# Designing a minibinder against thiopurine S-methyltransferase

The target is thiopurine S-methyltransferase from Gammaproteobacteria: MNEDWLERWQIGRIGWHEPEGNRNLQRHWTLTGRRVLVPLCGKTPDLLWLEARGNEVVGVELSEIAVVGFFEENDIPCERIDGDLVEYRATDRNISLFCGDYFAIDAGSFDAHYDRGALVAMPPALRPRYAEHTSSLLSDDAMQFVIAIEYDHEGCVGPPFSLPGPDLLALWPGLREHARIDDTRNAPPKFLEAGLQRLHEVVWITDDEVGG

The starting minibinder has 66 residues: SSEAIRAAEEKGDPGVIAYQLFTHMLEKHGGELSEETKAELRQLLEQIPKDNPEQIRELEKRRRAQ

Co-folded model of the target and the binder:
Amino acid sequence: MNEDWLERWQIGRIGWHEPEGNRNLQRHWTLTGRRVLVPLCGKTPDLLWLEARGNEVVGVELSEIAVVGFFEENDIPCERIDGDLVEYRATDRNISLFCGDYFAIDAGSFDAHYDRGALVAMPPALRPRYAEHTSSLLSDDAMQFVIAIEYDHEGCVGPPFSLPGPDLLALWPGLREHARIDDTRNAPPKFLEAGLQRLHEVVWITDDEVGG
Amino acid sequence: SSEAIRAAEEKGDPGVIAYQLFTHMLEKHGGELSEETKAELRQLLEQIPKDNPEQIRELEKRRRAQ
Repeated sequence: MNEDWLERWQIGRIGWHEPEGNRNLQRHWTLTGRRVLVPLCGKTPDLLWLEARGNEVVGVELSEIAVVGFFEENDIPCERIDGDLVEYRATDRNISLFCGDYFAIDAGSFDAHYDRGALVAMPPALRPRYAEHTSSLLSDDAMQFVIAIEYDHEGCVGPPFSLPGPDLLALWPGLREHARIDDTRNAPPKFLEAGLQRLHEVVWITDDEVGG
Repeated sequence: SSEAIRAAEEKGDPGVIAYQLFTHMLEKHGGELSEETKAELRQLLEQIPKDNPEQIRELEKRRRAQ
């Protein structure tokens, strides 16, 4: 029973699990040598993928169980450092996870931001505060990589909450749509049961190349 | 094993993320939120367990054990 449930979870029967990491991150991320902020990161394997590309990766996650699980499941030795938030710093690679309140993090400035699962977990009322806090952690030239979920169906209420382009651009007007993938087959079961017909995963990246 | 299942259940489901975030926001940042926002978060917290019953039940068990 436990192994059968885990197998169903790992192969995506719950509709959201990505055991190899996000494919659109891997297709479209081009940055190296960056200090990357990953808010509300859970145990995502994306942390490993980003670091493997030559970045310093800093995740922030509320659940200590998830933070410890990340290091244990990946066999990564880490040290626990006390501070305003507890930092779990890998000793063999360039990954740190801060455990606690995202709105309390003070870990310097970041020159890249990977957002997946974080902003879409928020109803519209919380988005401005989250975006303002996130922006305060980013350098002026920071590159943002935001994975949005977009749907339009009266019976579907988040989480994940639909994040259409105009709403995202109200938060970070420098973003541009880079890819749009019909991801309806992987929609949460509750949305499919409500009659959802279309869901997109949309990749938004900071447009630094518009003529300056 | 039950450790592997716990780890999978802690992995990044948007409903689980939202549940933990909203609970935390109400507990730690409630004084900074409008009454309208707090009411919305409470309403969402009532609905999320209906959509994610196994994951939320396990999360609540772990919280009670701490």

All structures and effects on binding described here are computed predictions, not laboratory measurements.

## The surface around target L126 and R129

The first mutant puts H29N and L44A into the template, meaning the best design so far. Binder H29 hydrogen-bonds to and rests against target D101 and R129, while L44 sits on target P123 and F161. The pair is likely a setback. N29 keeps only the bond to D101, A44 just grazes F161, and the binder shifts. Both side chains seem too short to fill their places.

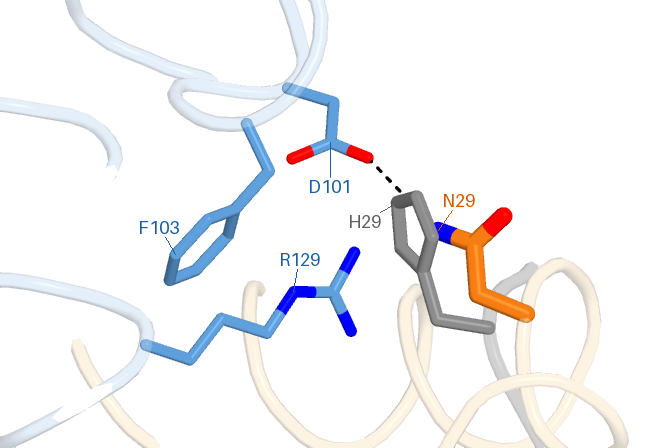
H29N beside target D101, F103 and R129, with the old side chain gray, the new one orange and target residues blue. In every panel, a dashed line is a polar contact in that particular model; the text follows the consensus of the predictions, so the two can differ.

Next come D13L and L33W. Binder D13 has no steady partner, and loop residue L33 brushes target L126 and R129. Relative to the template, the predicted interaction is weaker. W33 settles against both residues and L13 skims target R116, but the binder moves and its H29 loses R129. The bulky tryptophan may compete for that arginine.

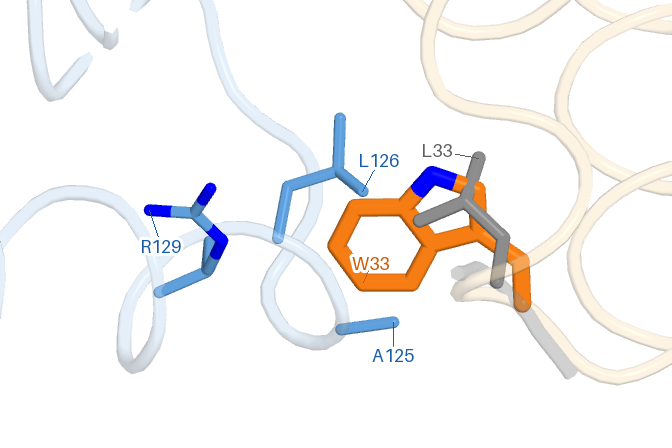
L33W near target A125, L126 and R129.

E10T, L21V, E32K and L41S arrive together. Binder E10 grazes target K43, the leucines touch target M122 and L126 respectively, and E32 forms a salt bridge with target R129. As a set, they appear to strongly disfavor predicted binding, and no reliable bound arrangement emerges. Putting lysine beside arginine while trimming hydrophobic contacts is a plausible cause.

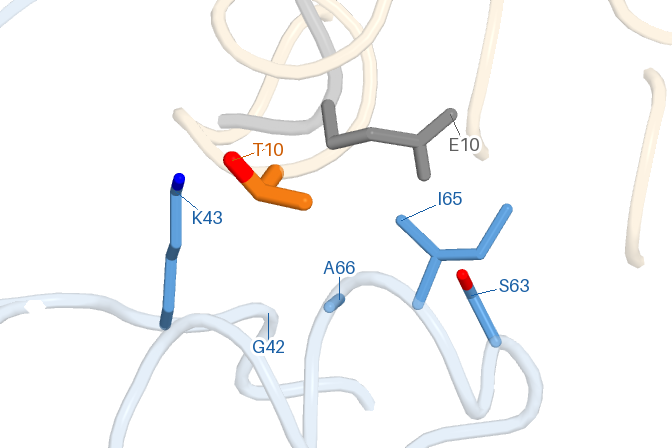
E10T near target K43, S63 and I65.

D13E and M25S change the binder's unengaged aspartate and a methionine that lies against target F103 and R129. This is likely a major setback. The binder can no longer be placed with confidence, perhaps because small, polar serine cannot cover the phenylalanine.

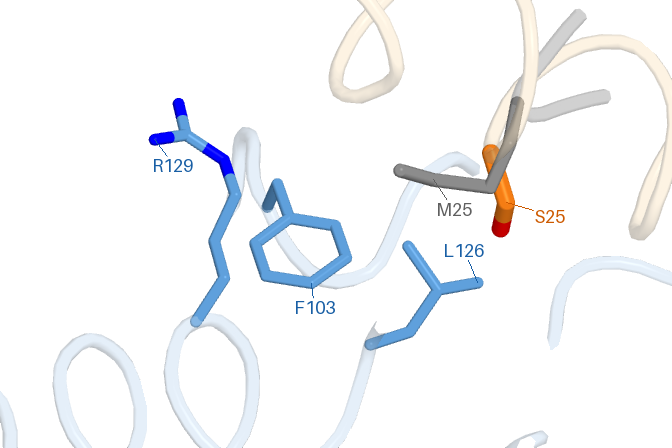
M25S with target F103, L126 and R129.

## Target P159, P160 and the D101 edge

The next mutant carries P14I and F22P. Binder P14 touches target P160, and F22 spans target P123, L126 and F161. Compared with the template, the modelled interaction is much weaker. In a shifted complex, I14 adds target V120 and A121, but P22 retains only P123. Proline removes the aromatic ring and tends to disrupt a helix, making it the likelier culprit.

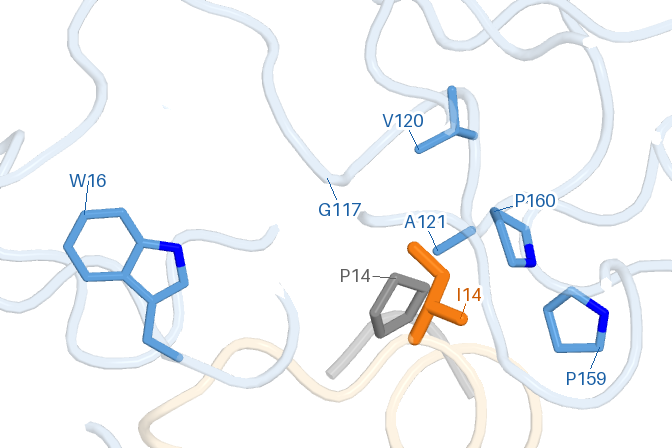
P14I among target V120, A121, P159 and P160.

H24N and N52F alter one position on each binder helix. H24 leans on target L62 and D101 and hydrogen-bonds to the latter, while N52 has no steady contact. Together they appear to strongly favor predicted binding, and both enter the template. N24 preserves the hydrogen bond and the L62 contact, while F52 reaches target P159 and K190. An aromatic ring suits proline and the hydrocarbon stem of lysine, which may explain the gain, although neither mutation is tested alone.

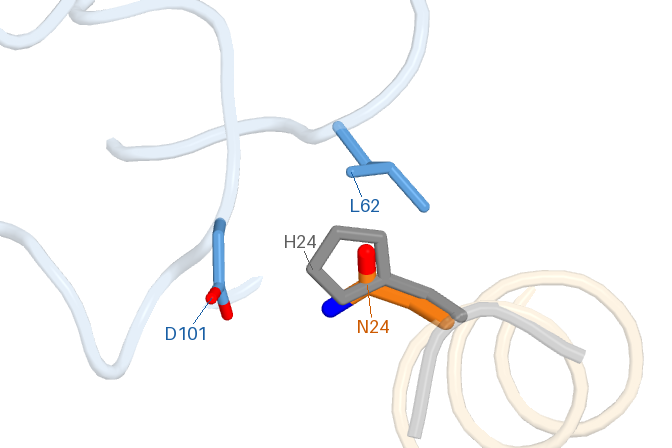
H24N beside target L62 and D101.

P14D and E32V replace a binder proline that now touches target P159 and P160, and the glutamate paired with target R129. The combination is likely a large step backward. No dependable complex is predicted. Aspartate probably fits poorly against nonpolar prolines, and valine cannot form the salt bridge.

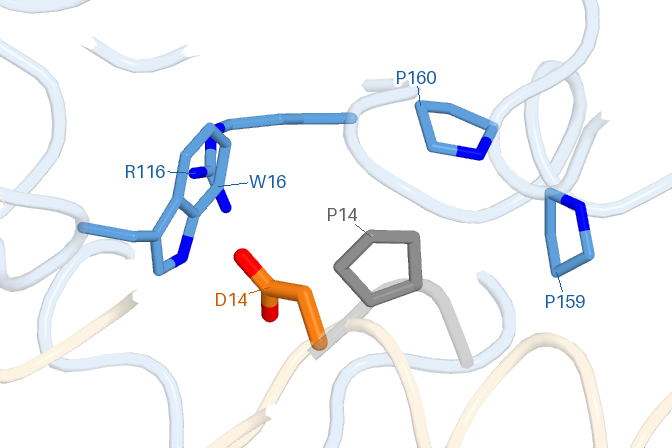
P14D laid onto the earlier design's pose, near target W16, R116, P159 and P160.

E9W and H29K follow. Binder E9 only skims target K43, whereas H29 nestles among target D101, F103 and R129, hydrogen-bonding to both charged residues. Against the template, the computed interaction is far weaker, with no trustworthy placement of the binder. Lysine could suit D101, but it lacks a ring and may be repelled by R129.

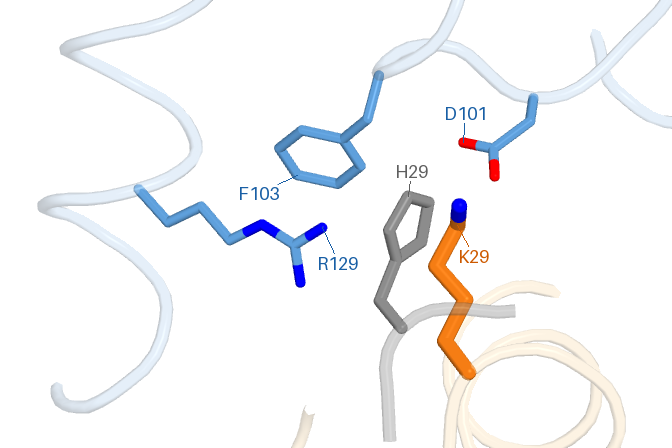
H29K with target D101, F103 and R129.

## The hydrophobic stretch from target F103 to A121

M25L and H29Y change that same binder histidine and the methionine now resting on target F103, L126 and R129. Taken as a pair, they appear to sharply disfavor predicted binding. Y29 keeps the histidine's neighbors but hydrogen-bonds only to D101, and L25 loses R129. The binder shifts, pulling N24 off target L62 and F52 off target P159 and K190. Differently shaped side chains here may unsettle distant contacts.

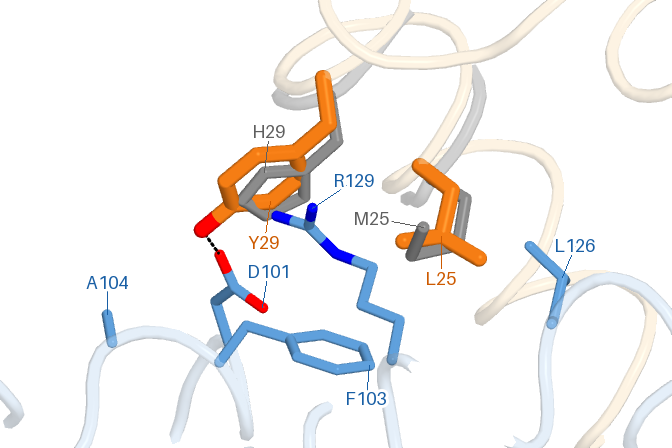
H29Y and M25L near target D101, F103, L126 and R129.

A8M and M25E pair a binder position that has no steady contact with another replacement for the methionine on target F103, L126 and R129. This is likely a setback. M8 stays uninvolved, while E25 forms a salt bridge with R129 but sits near negatively charged target D101. Repulsion and lost hydrophobic contact probably outweigh the new bridge.

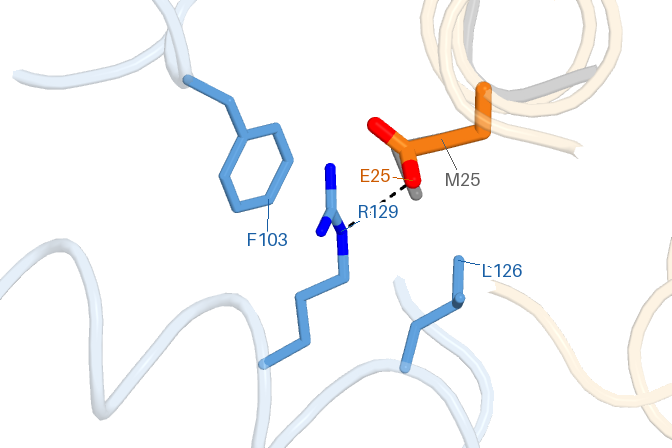
M25E beside target F103, L126 and R129.

Another mutant combines F22Y, K28G, L33K and L41F. Binder F22 covers target P123, L126 and F161, and L41 touches L126. Binder K28 grazes target D101, and L33 grazes target L126 and R129. Relative to the template, the expected interaction is weaker. Y22 hydrogen-bonds to the backbone of target A121 but leaves L126 and F161. F41 adds P123, G28 and K33 hold nothing steadily, and binder H29 loses D101. New polar contacts, including some from the backbone of binder G30, apparently fail to cover the losses.

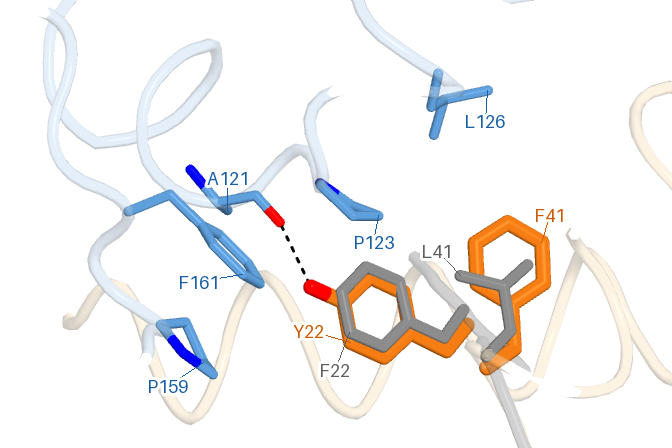
F22Y and L41F among target A121, P123, L126 and F161.

I17G and L33S shrink two binder side chains. I17 fits against target L40, G117 and A121, while L33 lightly touches target L126 and R129. Together the mutations appear to heavily disfavor predicted binding. G17 has no steady partner, S33 merely brushes L126, and the binder docks differently. Glycine probably costs both a hydrophobic anchor and some helix stability.

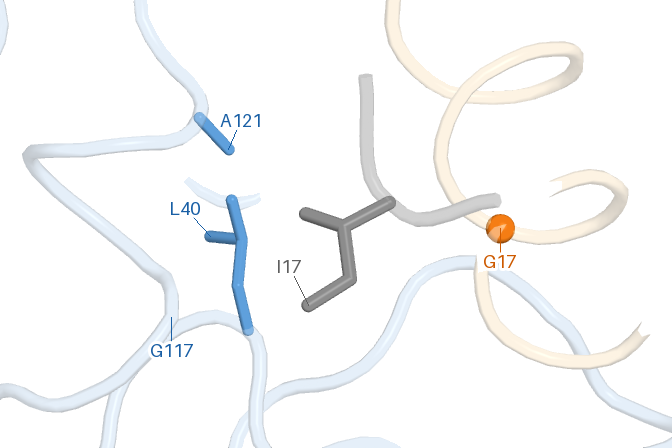
I17G with target L40, G117 and A121.

P14I, N24H, H29Y and E54M come next. Binder P14 sits on target P159 and P160, N24 on target L62 and D101, and H29 among target D101, F103 and R129, while E54 is free. The set is likely an improvement, and all four mutations are carried forward. Binder I14 spreads over target G117, V120, A121 and P160, H24 again leans on D101, Y29 keeps the D101 hydrogen bond, and M54 remains free. A shift also brings binder K11 to target I149 and P188.

Isoleucine's broader nonpolar contact may drive the gain. P14I and H29Y each appeared in a much poorer mutant, which suggests that their companions, F22P and M25L, were the trouble, though the backgrounds differ too.

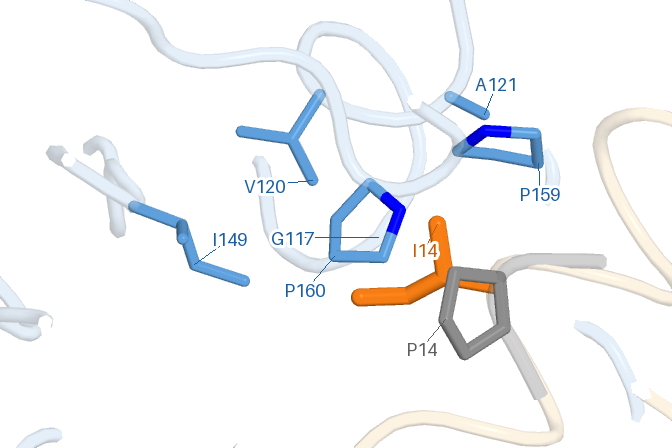
P14I against target G117, V120, A121 and P160.

The following mutant has D13N, M25A, E32Q and E40L. Binder D13 and E32 now form salt bridges with target R116 and R129 respectively, M25 covers target F103 and L126, and E40 touches target P123. Compared with the template, the predicted interaction is weaker. N13 and A25 disengage, Q32 makes a hydrogen bond in place of its bridge, and L40 keeps P123. Lost charge pairing and lost hydrophobic bulk could both contribute.

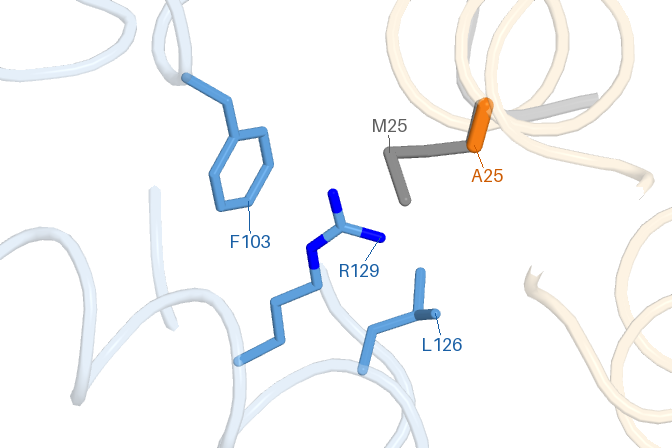
M25A near target F103, L126 and R129.

## Target W9 and the region around P188

G12L and Q55Y enlarge two binder residues that lack steady target contacts. Taken together, they appear to favor predicted binding, and both join the template. L12 lies against target W9, and Y55 against target P188 and P189. The binder shifts, so that its D13 hydrogen-bonds to W9 while F52 leaves target P159 and K190. Covering the tryptophan and proline rings probably more than repays that loss.

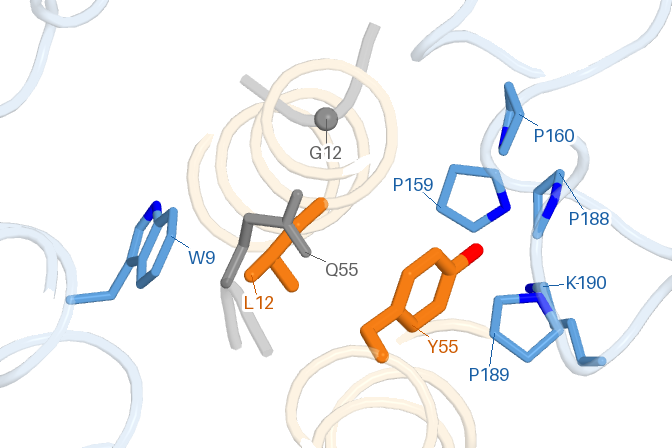
Q55Y and G12L near target W9, P188 and P189, with the old binder laid onto the new pose.

S2D, R6K, K11N and M54E are tried together. Binder S2 is free, R6 rests on target G21 and N22, K11 touches target I149 and pairs with target D183, and M54 now meets target P189 and K190. The group is likely a setback. D2 stays free, K6 only grazes target R23, N11 trades its partners for target P188, and E54 lies near target E193. A lost salt bridge and neighboring negative charges are plausible reasons.

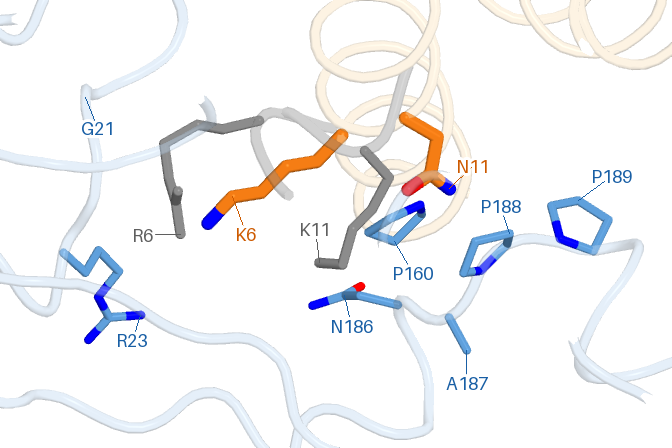
K11N and R6K near target G21, R23, N186 and P188.

A18E and L59R put charges where binder A18 meets target A121 and P159, and where L59 meets target W9. Relative to the template, the modelled interaction is weaker. The binder adopts a different orientation, with E18 on target W16 and R59 on target I65. The original nonpolar sites presumably cannot accommodate these long, charged side chains.

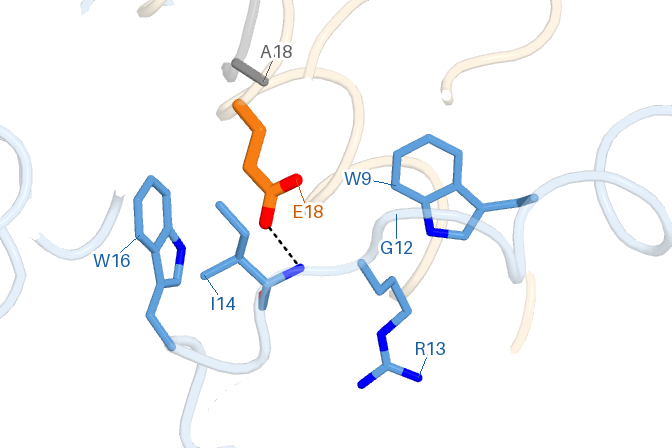
A18E near target W9, R13 and W16, with the old binder laid onto the new pose.

## The whole interface

The best design carries G12L, P14I, H29Y, N52F, E54M and Q55Y, with position 24 back to histidine. It is predicted to bind far better than the start, through a confidently modelled interface.

Its sequence is: SSEAIRAAEEKLDIGVIAYQLFTHMLEKYGGELSEETKAELRQLLEQIPKDFPMYIRELEKRRRAQ

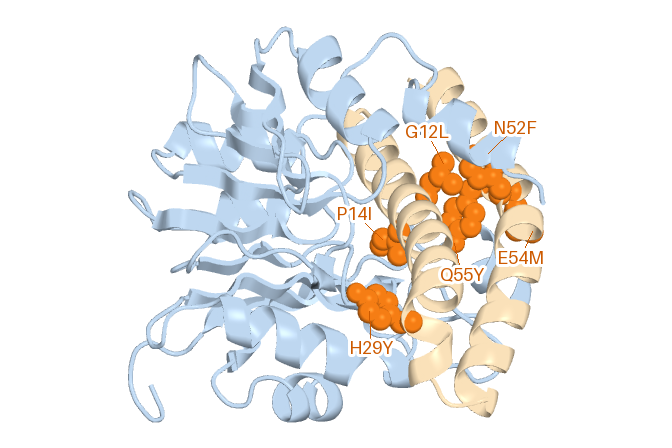
The final complex, with the target pale blue, the binder pale orange and side chains that differ from the start as orange spheres.

Because every mutant changes several residues, preferences at single positions are inferences. The predictions favor a hydrophobic stripe along the binder's first helix: I14, I17 and a small A18 around target A121, L21 on target M122, aromatic F22 across target P123, L126 and F161, and flexible M25 on target F103 and L126. Beside it, they favor a hydrogen-bonding side chain at binder position 24 and a hydrogen-bonding ring at 29, both facing target D101, plus an acid at 32 for target R129.

Farther out, they favor binder leucines at 12 and 59 against target W9, aromatic F52 on target W5, aromatic Y55 on target P188 and P189, and a positive K11 for target D183. The changes to avoid are proline or glycine in the middle of the first helix, shrunken or charged replacements for hydrophobic anchors, positive charges beside target R129, and acids beside target D101 or E193.